Student: An arginine on a short target helix stands out at this site, lying against both a loop and a helix of the minibinder. The target is a cupin domain-containing protein from Alphaproteobacteria.

Target sequence: MARTMRRGEARVLDLPGRIATEVASAATGASSSTVRLVEIAPGTTSRGPHLHDGFEEVIHVLEGTGVLRTDGGDHPLAPGDTALVPSGERHQTVNTGDVTLALFCVFPVADIRPGTREFESWDSA

Starting binder: QNIPDRKLEDATEEDRKILRDKIRELKEEKGLSEEEAFNLAHNVAYYQLGYVGSQKEFRKLFKELQ

Co-folded model of the target and the binder:
Amino acid sequence: MARTMRRGEARVLDLPGRIATEVASAATGASSSTVRLVEIAPGTTSRGPHLHDGFEEVIHVLEGTGVLRTDGGDHPLAPGDTALVPSGERHQTVNTGDVTLALFCVFPVADIRPGTREFESWDSA
Amino acid sequence: QNIPDRKLEDATEEDRKILRDKIRELKEEKGLSEEEAFNLAHNVAYYQLGYVGSQKEFRKLFKELQ
Repeated sequence: MARTMRRGEARVLDLPGRIATEVASAATGASSSTVRLVEIAPGTTSRGPHLHDGFEEVIHVLEGTGVLRTDGGDHPLAPGDTALVPSGERHQTVNTGDVTLALFCVFPVADIRPGTREFESWDSA
Repeated sequence: QNIPDRKLEDATEEDRKILRDKIRELKEEKGLSEEEAFNLAHNVAYYQLGYVGSQKEFRKLFKELQ
């Protein structure tokens, strides 16, 4: 049966480098999707490099400007842009503007934690 | 596979040992700052062990483990 969620009902994850509002996941009854509204304040120390093993991430930019930093270089992010991060590709989203960088992030798994790996730096393996 | 959600205040002694050992590794072997170790340890607690909590709540546990 279809379900709706009011924005104020979604749990807010206060994690290093960003706020993630989890609007869909196993916690909301999803079986195969996670959707997070990720908000990165200007001047915030960025979350470090990370990857998702076993699934891709689609990142759609709602507001603000930044870069998607990867081992292969930086990709500009601006409102309306969509990025696809393949499984296993290290990346970091960095706010380079003076307003909140707001990202709509989609993952084809109901819980992203088992496949997410955080790195100490771009030089760590 | 889904990880159970757990409260930081309910951290088990086994998980506390995992986090304590990780914090020591990060600071003493990898030479990370207090802030860097905090951030990575919080990520381990969340992604690997399933503990959901704010940075304020994790700071309390982080201090107890040192």

How should I read its mutants?

Tutor: Every structure and effect here comes from a prediction model, with no binding measured. Each mutant is compared with the parent, the best design so far. Substitutions are in the binder, and the residues they contact, including that arginine, Arg113, are the target's.

Student: Asp5, in the binder's opening loop, forms salt bridges with Arg11 and Arg113. What does D5K do?

Tutor: Predicted affinity falls sharply. Lys5 finds no steady partner, and the binder's Ile3 loses its backbone hydrogen bonds to Asp111 and Arg113. A positive charge facing arginines probably unsettles the whole loop.

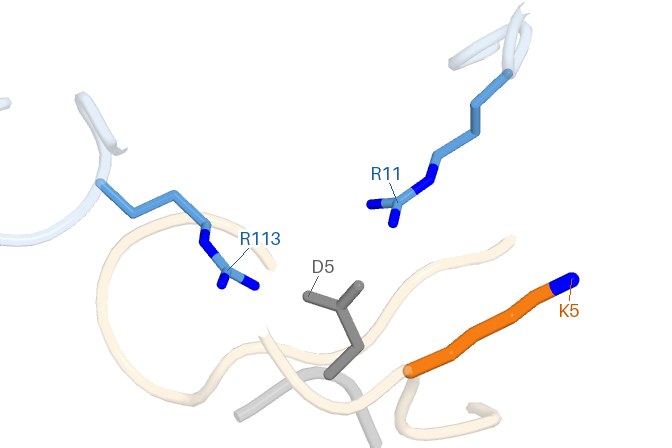
D5K beside Arg11 and Arg113, with the old side chain gray, the new one orange and target residues blue. Dashes in these pictures mark polar contacts in a single prediction; a bond that most other predictions lack is treated as absent in the text.

Student: Leu40, in helix 2, rests against Glu120. How does L40H fare?

Tutor: It is favored by the calculation and becomes the parent. His40 touches Glu118 and Phe119 as well as Glu120. A flat, polar ring plausibly suits this acidic stretch better than a purely greasy side chain.

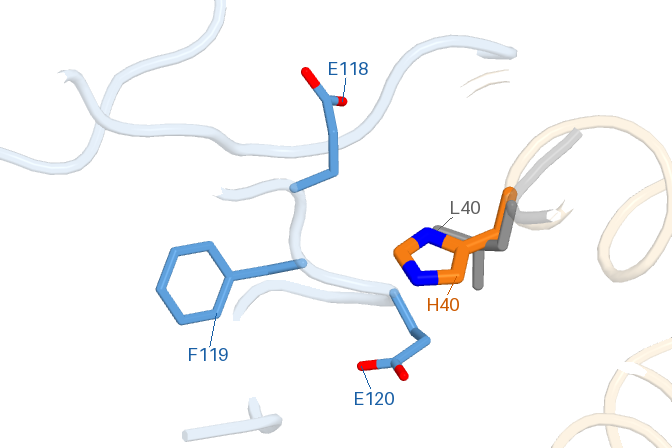
L40H with target residues Glu118, Phe119 and Glu120.

Student: And K63E? Lys63, in helix 3, has no lasting contact with the target.

Tutor: Predicted affinity is about unchanged, so the parent stays. Glu63 has no partner either, and the position seems too remote for its charge to matter.

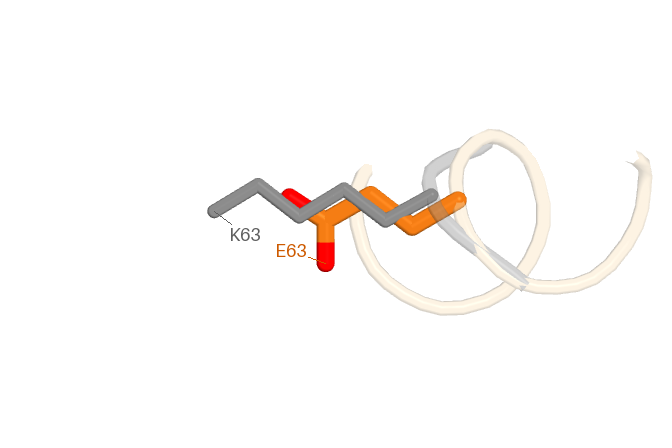
K63E, with no target residue near enough to draw.

Student: Ile3 lies against Arg113 and hydrogen-bonds through its backbone to Asp111 and Arg113. What about I3L?

Tutor: The calculation has no real preference, and Ile3 stays. Leucine keeps those contacts and reaches Pro114, while the binder's Pro4 gains a backbone bond to Arg113. Losses elsewhere, including binder His42 against Leu15, may offset this.

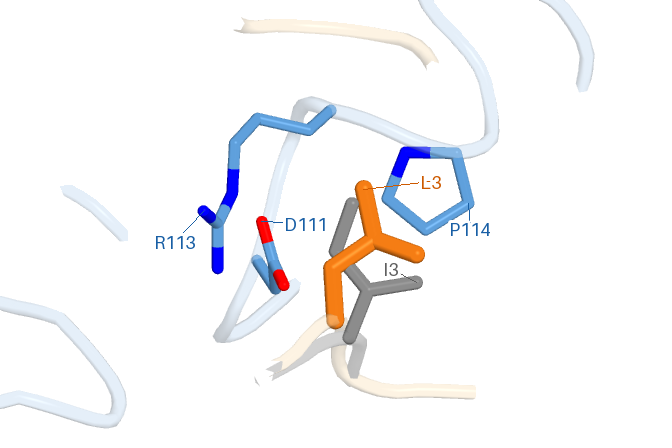
I3L with target residues Asp111, Arg113 and Pro114.

Student: Tyr46, in helix 2, packs against Leu15 and Arg113 and hydrogen-bonds to Arg36. What happens with Y46Q?

Tutor: It is predicted to destabilize the complex greatly. Gln46 retains only Leu15, and the binder's Tyr47 loses a hydrogen bond to Arg47. The spot seems to need tyrosine's combination of a ring for packing and a hydroxyl placed to reach Arg36.

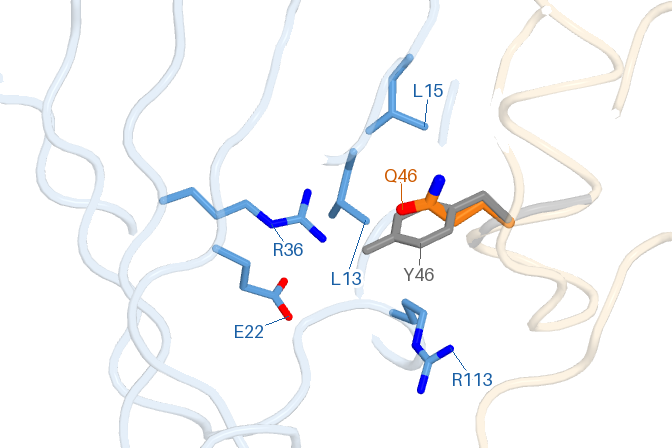
Y46Q among target residues Leu13, Leu15, Glu22, Arg36 and Arg113.

Student: Back at Asp5, between Arg11 and Arg113, what does D5E give?

Tutor: A binder expected to be weaker, so it is dropped. Glu5 still pairs with Arg11 but loses Arg113 and approaches the like charge of Glu22. The longer chain apparently puts the right charge in the wrong place.

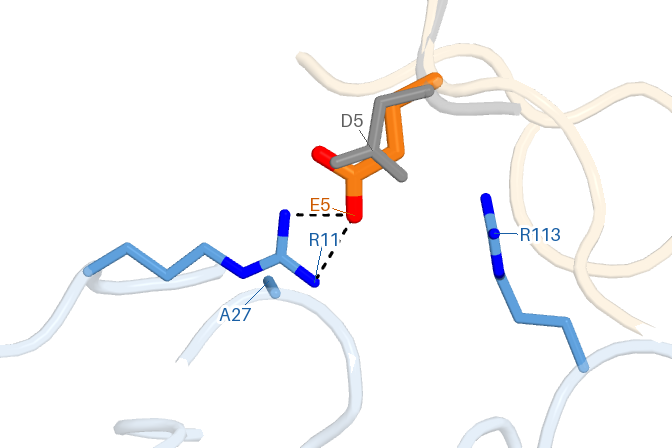
D5E with target residues Arg11, Ala27 and Arg113.

Student: Gly53, in the loop before helix 3, only grazes Asp14. How about G53K?

Tutor: The calculation strongly disfavors it. Lys53 also just brushes Asp14, while binder Gln48 loses a bond to the Thr116 backbone and binder Gln55 leaves Pro16. Those shifts hardly explain so large an effect. The loop may need a backbone shape that glycine adopts easily.

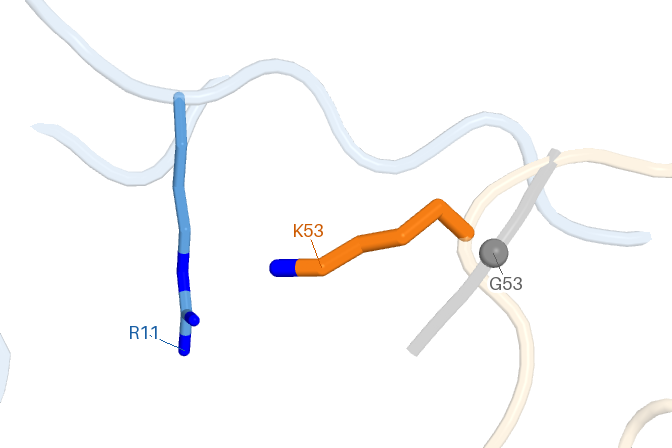
G53K near target residue Arg11.

Student: Y46W/S54R changes both the tyrosine touching Leu15, Arg36 and Arg113 and a loop serine lying against Asp14. What is the result?

Tutor: Predicted affinity drops steeply. Trp46 keeps Leu15 and Arg113 and adds Leu13, but lacks the bond to Arg36. Arg54 touches Asp14 without forming a salt bridge. The missing hydroxyl is a reasonable suspect, though either substitution could be responsible.

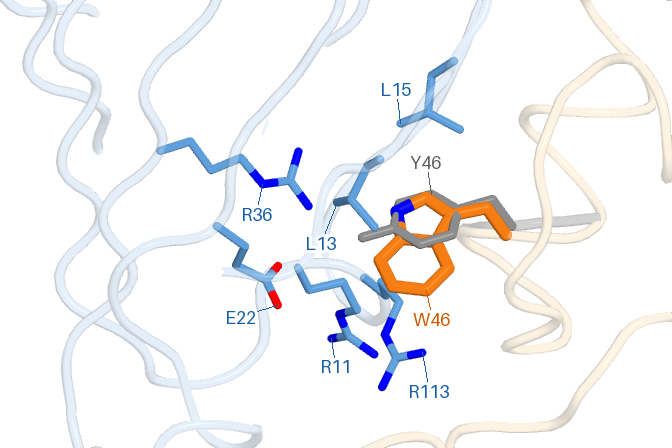
Y46W among target residues Arg11, Leu13, Leu15, Glu22, Arg36 and Arg113.

Student: And K30R/Y46L? Lys30, in helix 1, pairs with Glu120, and Tyr46 has the same partners as before.

Tutor: This mutant is expected to be a much weaker binder. Arg30 preserves the salt bridge. Leu46 packs against Leu15 and Arg113 but cannot hydrogen-bond to Arg36. That suggests packing alone is insufficient at 46, although the substitutions are not separated.

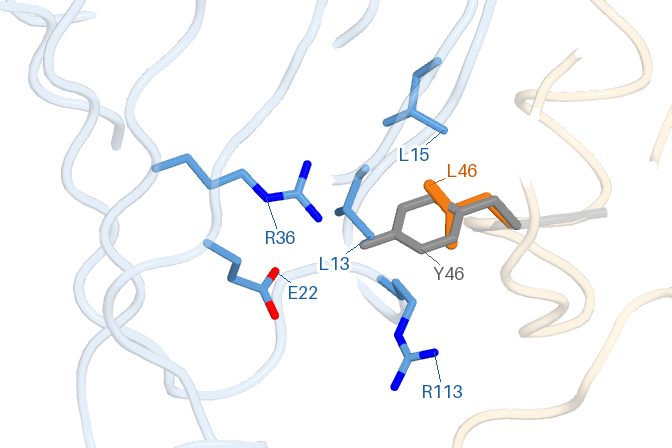
Y46L among target residues Leu13, Leu15, Glu22, Arg36 and Arg113.

Student: Tyr47, in helix 2, hydrogen-bonds to Arg18, Arg36 and Arg47, and touches Ile112, Arg113, Thr116 and Glu118. Gln55, in helix 3, bonds to Asp14 and the Leu15 backbone and touches Pro16. What does Y47R/Q55S do?

Tutor: It is heavily disfavored by the calculation, and the model cannot place the binder reliably, so new contacts are unknown. Arginine would bring positive charge into a cluster of arginines, and serine may be too short to replace glutamine's bonds. Either could be the cause.

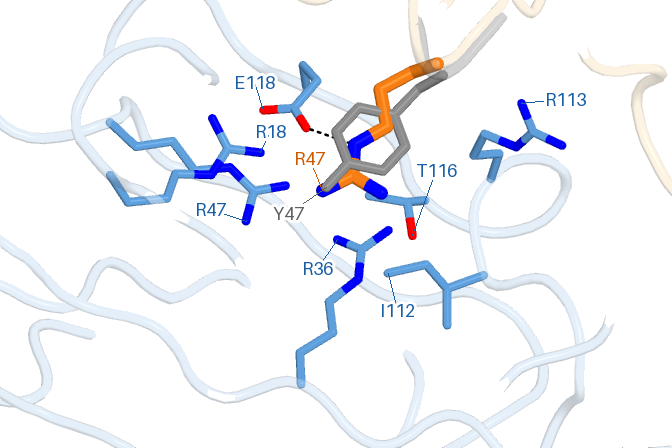
Y47R with target residues Arg18, Arg36, Arg47, Ile112, Arg113, Thr116 and Glu118.

Student: What about I3M, at the isoleucine that sits on Arg113 with its backbone bonded to Asp111 and Arg113?

Tutor: Predicted affinity rises, and Met3 joins His40 in the parent. It keeps those contacts and adds Pro114, and binder Pro4 bonds to Arg113 through its backbone. Leucine made the same gains, so they alone don't explain the result. Flexible methionine may fit without the losses elsewhere that accompanied leucine.

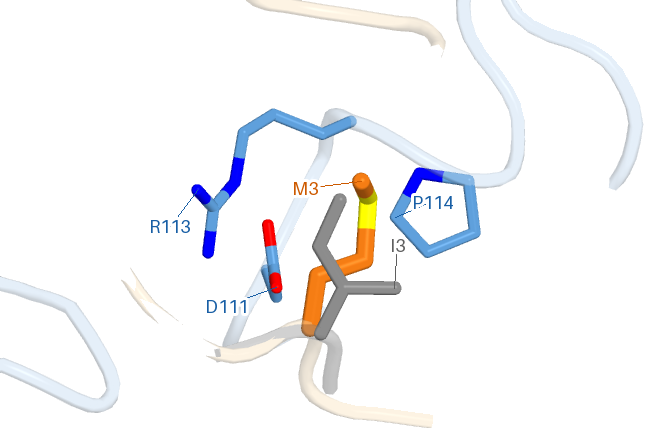
I3M with target residues Asp111, Arg113 and Pro114.

Student: Gln55 holds Asp14 and Leu15 by hydrogen bonds and touches Pro16. How does Q55N compare?

Tutor: It is essentially neutral in the calculation, and Gln55 stays. Asn55 gives up Pro16 but preserves the hydrogen bonds, so an amide of either length seems able to meet this strand.

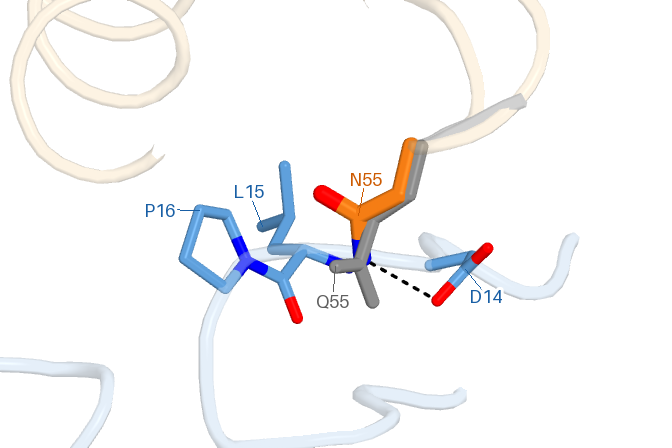
Q55N with target residues Asp14, Leu15 and Pro16.

Student: In L26K/Y46E, Leu26 of helix 1 starts against Glu120, and Tyr46 against Leu15, Arg36 and Arg113. What is predicted?

Tutor: A large destabilization of the complex. Lys26 forms a salt bridge with Glu120 and Glu46 with Arg36, but position 46 loses Arg113, as does the binder's Pro4 backbone. Charge pairing probably cannot replace the ring's packing, though Lys26 may share the blame.

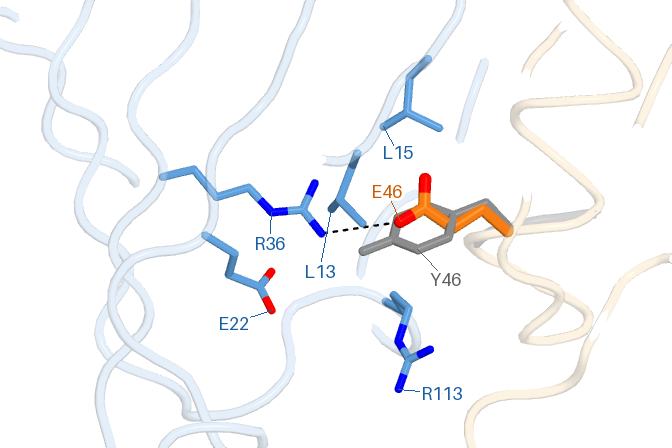
Y46E among target residues Leu13, Leu15, Glu22, Arg36 and Arg113.

Student: Asn2, in the opening loop, touches Asp111. Asn43, in helix 2, bonds to Arg18 and lies against Glu118. How does N2I/N43Q do?

Tutor: The pair is predicted to stabilize the complex, and both enter the parent. Ile2 shifts onto Ala26 and Ala110, and binder Gln1 meets Pro114. Gln43 keeps its contacts, adds a hydrogen bond to Glu118 and touches Pro16. A hydrophobic side chain on alanines and a longer amide spanning opposite charges both make sense, but neither can take the credit alone.

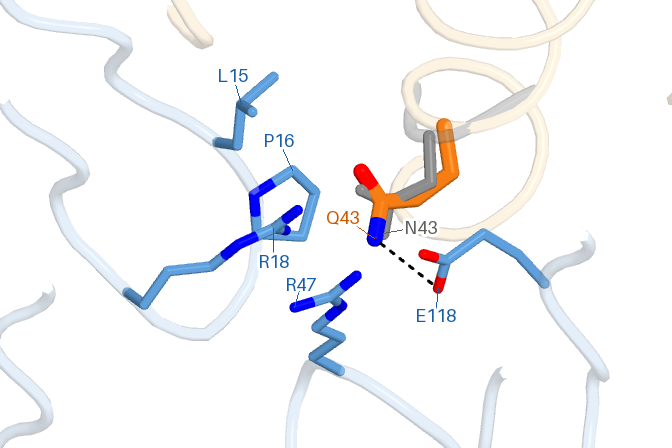
N43Q with target residues Leu15, Pro16, Arg18, Arg47 and Glu118.

Student: Gln48, in helix 2, has no steady partner in this parent. What does Q48R bring?

Tutor: Predicted affinity holds about level, so it is not kept. Arg48 hydrogen-bonds to the backbone of Arg113, Pro114 and Thr116. The cost of ordering and desolvating a long side chain may cancel those bonds.

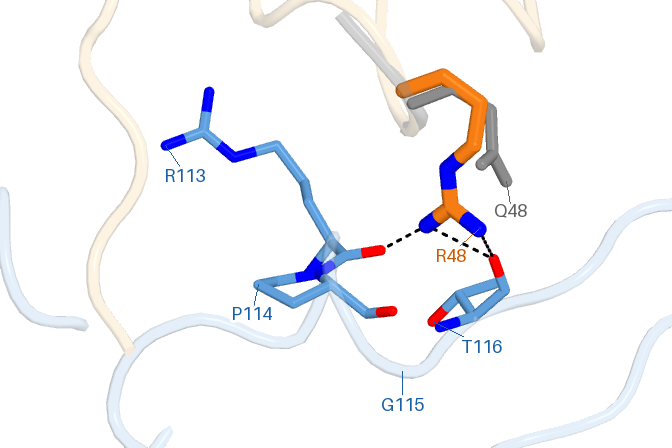
Q48R with target residues Arg113, Pro114, Gly115 and Thr116.

Student: And A41G/Q48R? Neither Ala41, also in helix 2, nor Gln48 holds a contact with the target.

Tutor: It is expected to bind about as well as the parent, which stays. Gly41 makes no steady contact, Arg48 forms the same backbone bonds, and binder Lys22 gains a salt bridge with Glu120. Again, added polar contacts bring no clear predicted benefit.

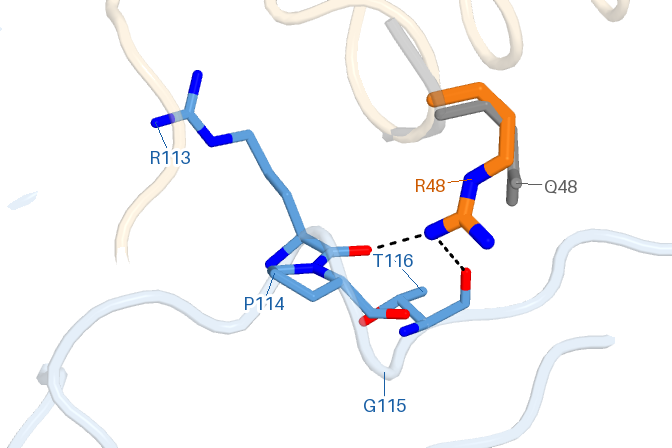
Q48R in the A41G/Q48R mutant, with target residues Arg113, Pro114, Gly115 and Thr116.

Student: Which design comes out best overall?

Tutor: The one carrying N2I/I3M/L40H/N43Q. It is expected to be a much stronger binder than the start, and its interface is modelled with confidence.

Final binder: QIMPDRKLEDATEEDRKILRDKIRELKEEKGLSEEEAFNHAHQVAYYQLGYVGSQKEFRKLFKELQ

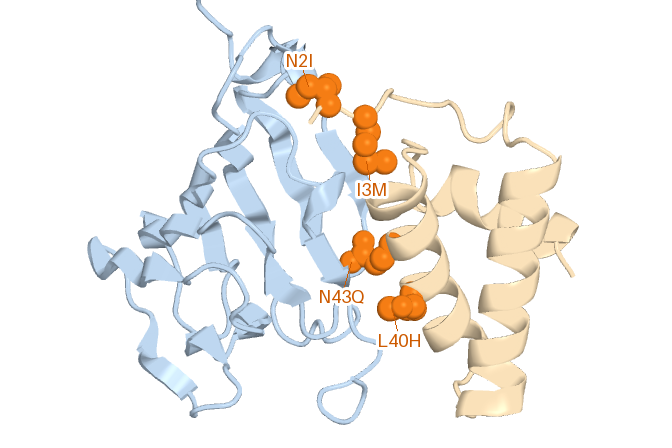
The whole final complex, with the target pale blue, the binder pale orange and side chains that differ from the start as orange spheres.

Student: So what does this target want from a binder?

Tutor: The predictions favor surrounding Arg113. The binder's opening loop supplies backbone hydrogen bonds, methionine at 3 and a short acid at 5 that also reaches Arg11. Helix 2 supplies Tyr46 and Tyr47, whose rings pack while their hydroxyls can meet nearby arginines. The case for Tyr46 is firmer, since Tyr47 changes only alongside Gln55.

Around that core, they favor histidine at 40 against Glu118 through Glu120, glycine at 53, and an amide at 55 for Asp14 and Leu15. Isoleucine at 2 and glutamine at 43 are favored as a pair. Arginine at 48 and a charge reversal at 63 offer little. The predictions argue against lysine at 5 or 53, a longer acid at 5, and giving up the tyrosine at 46.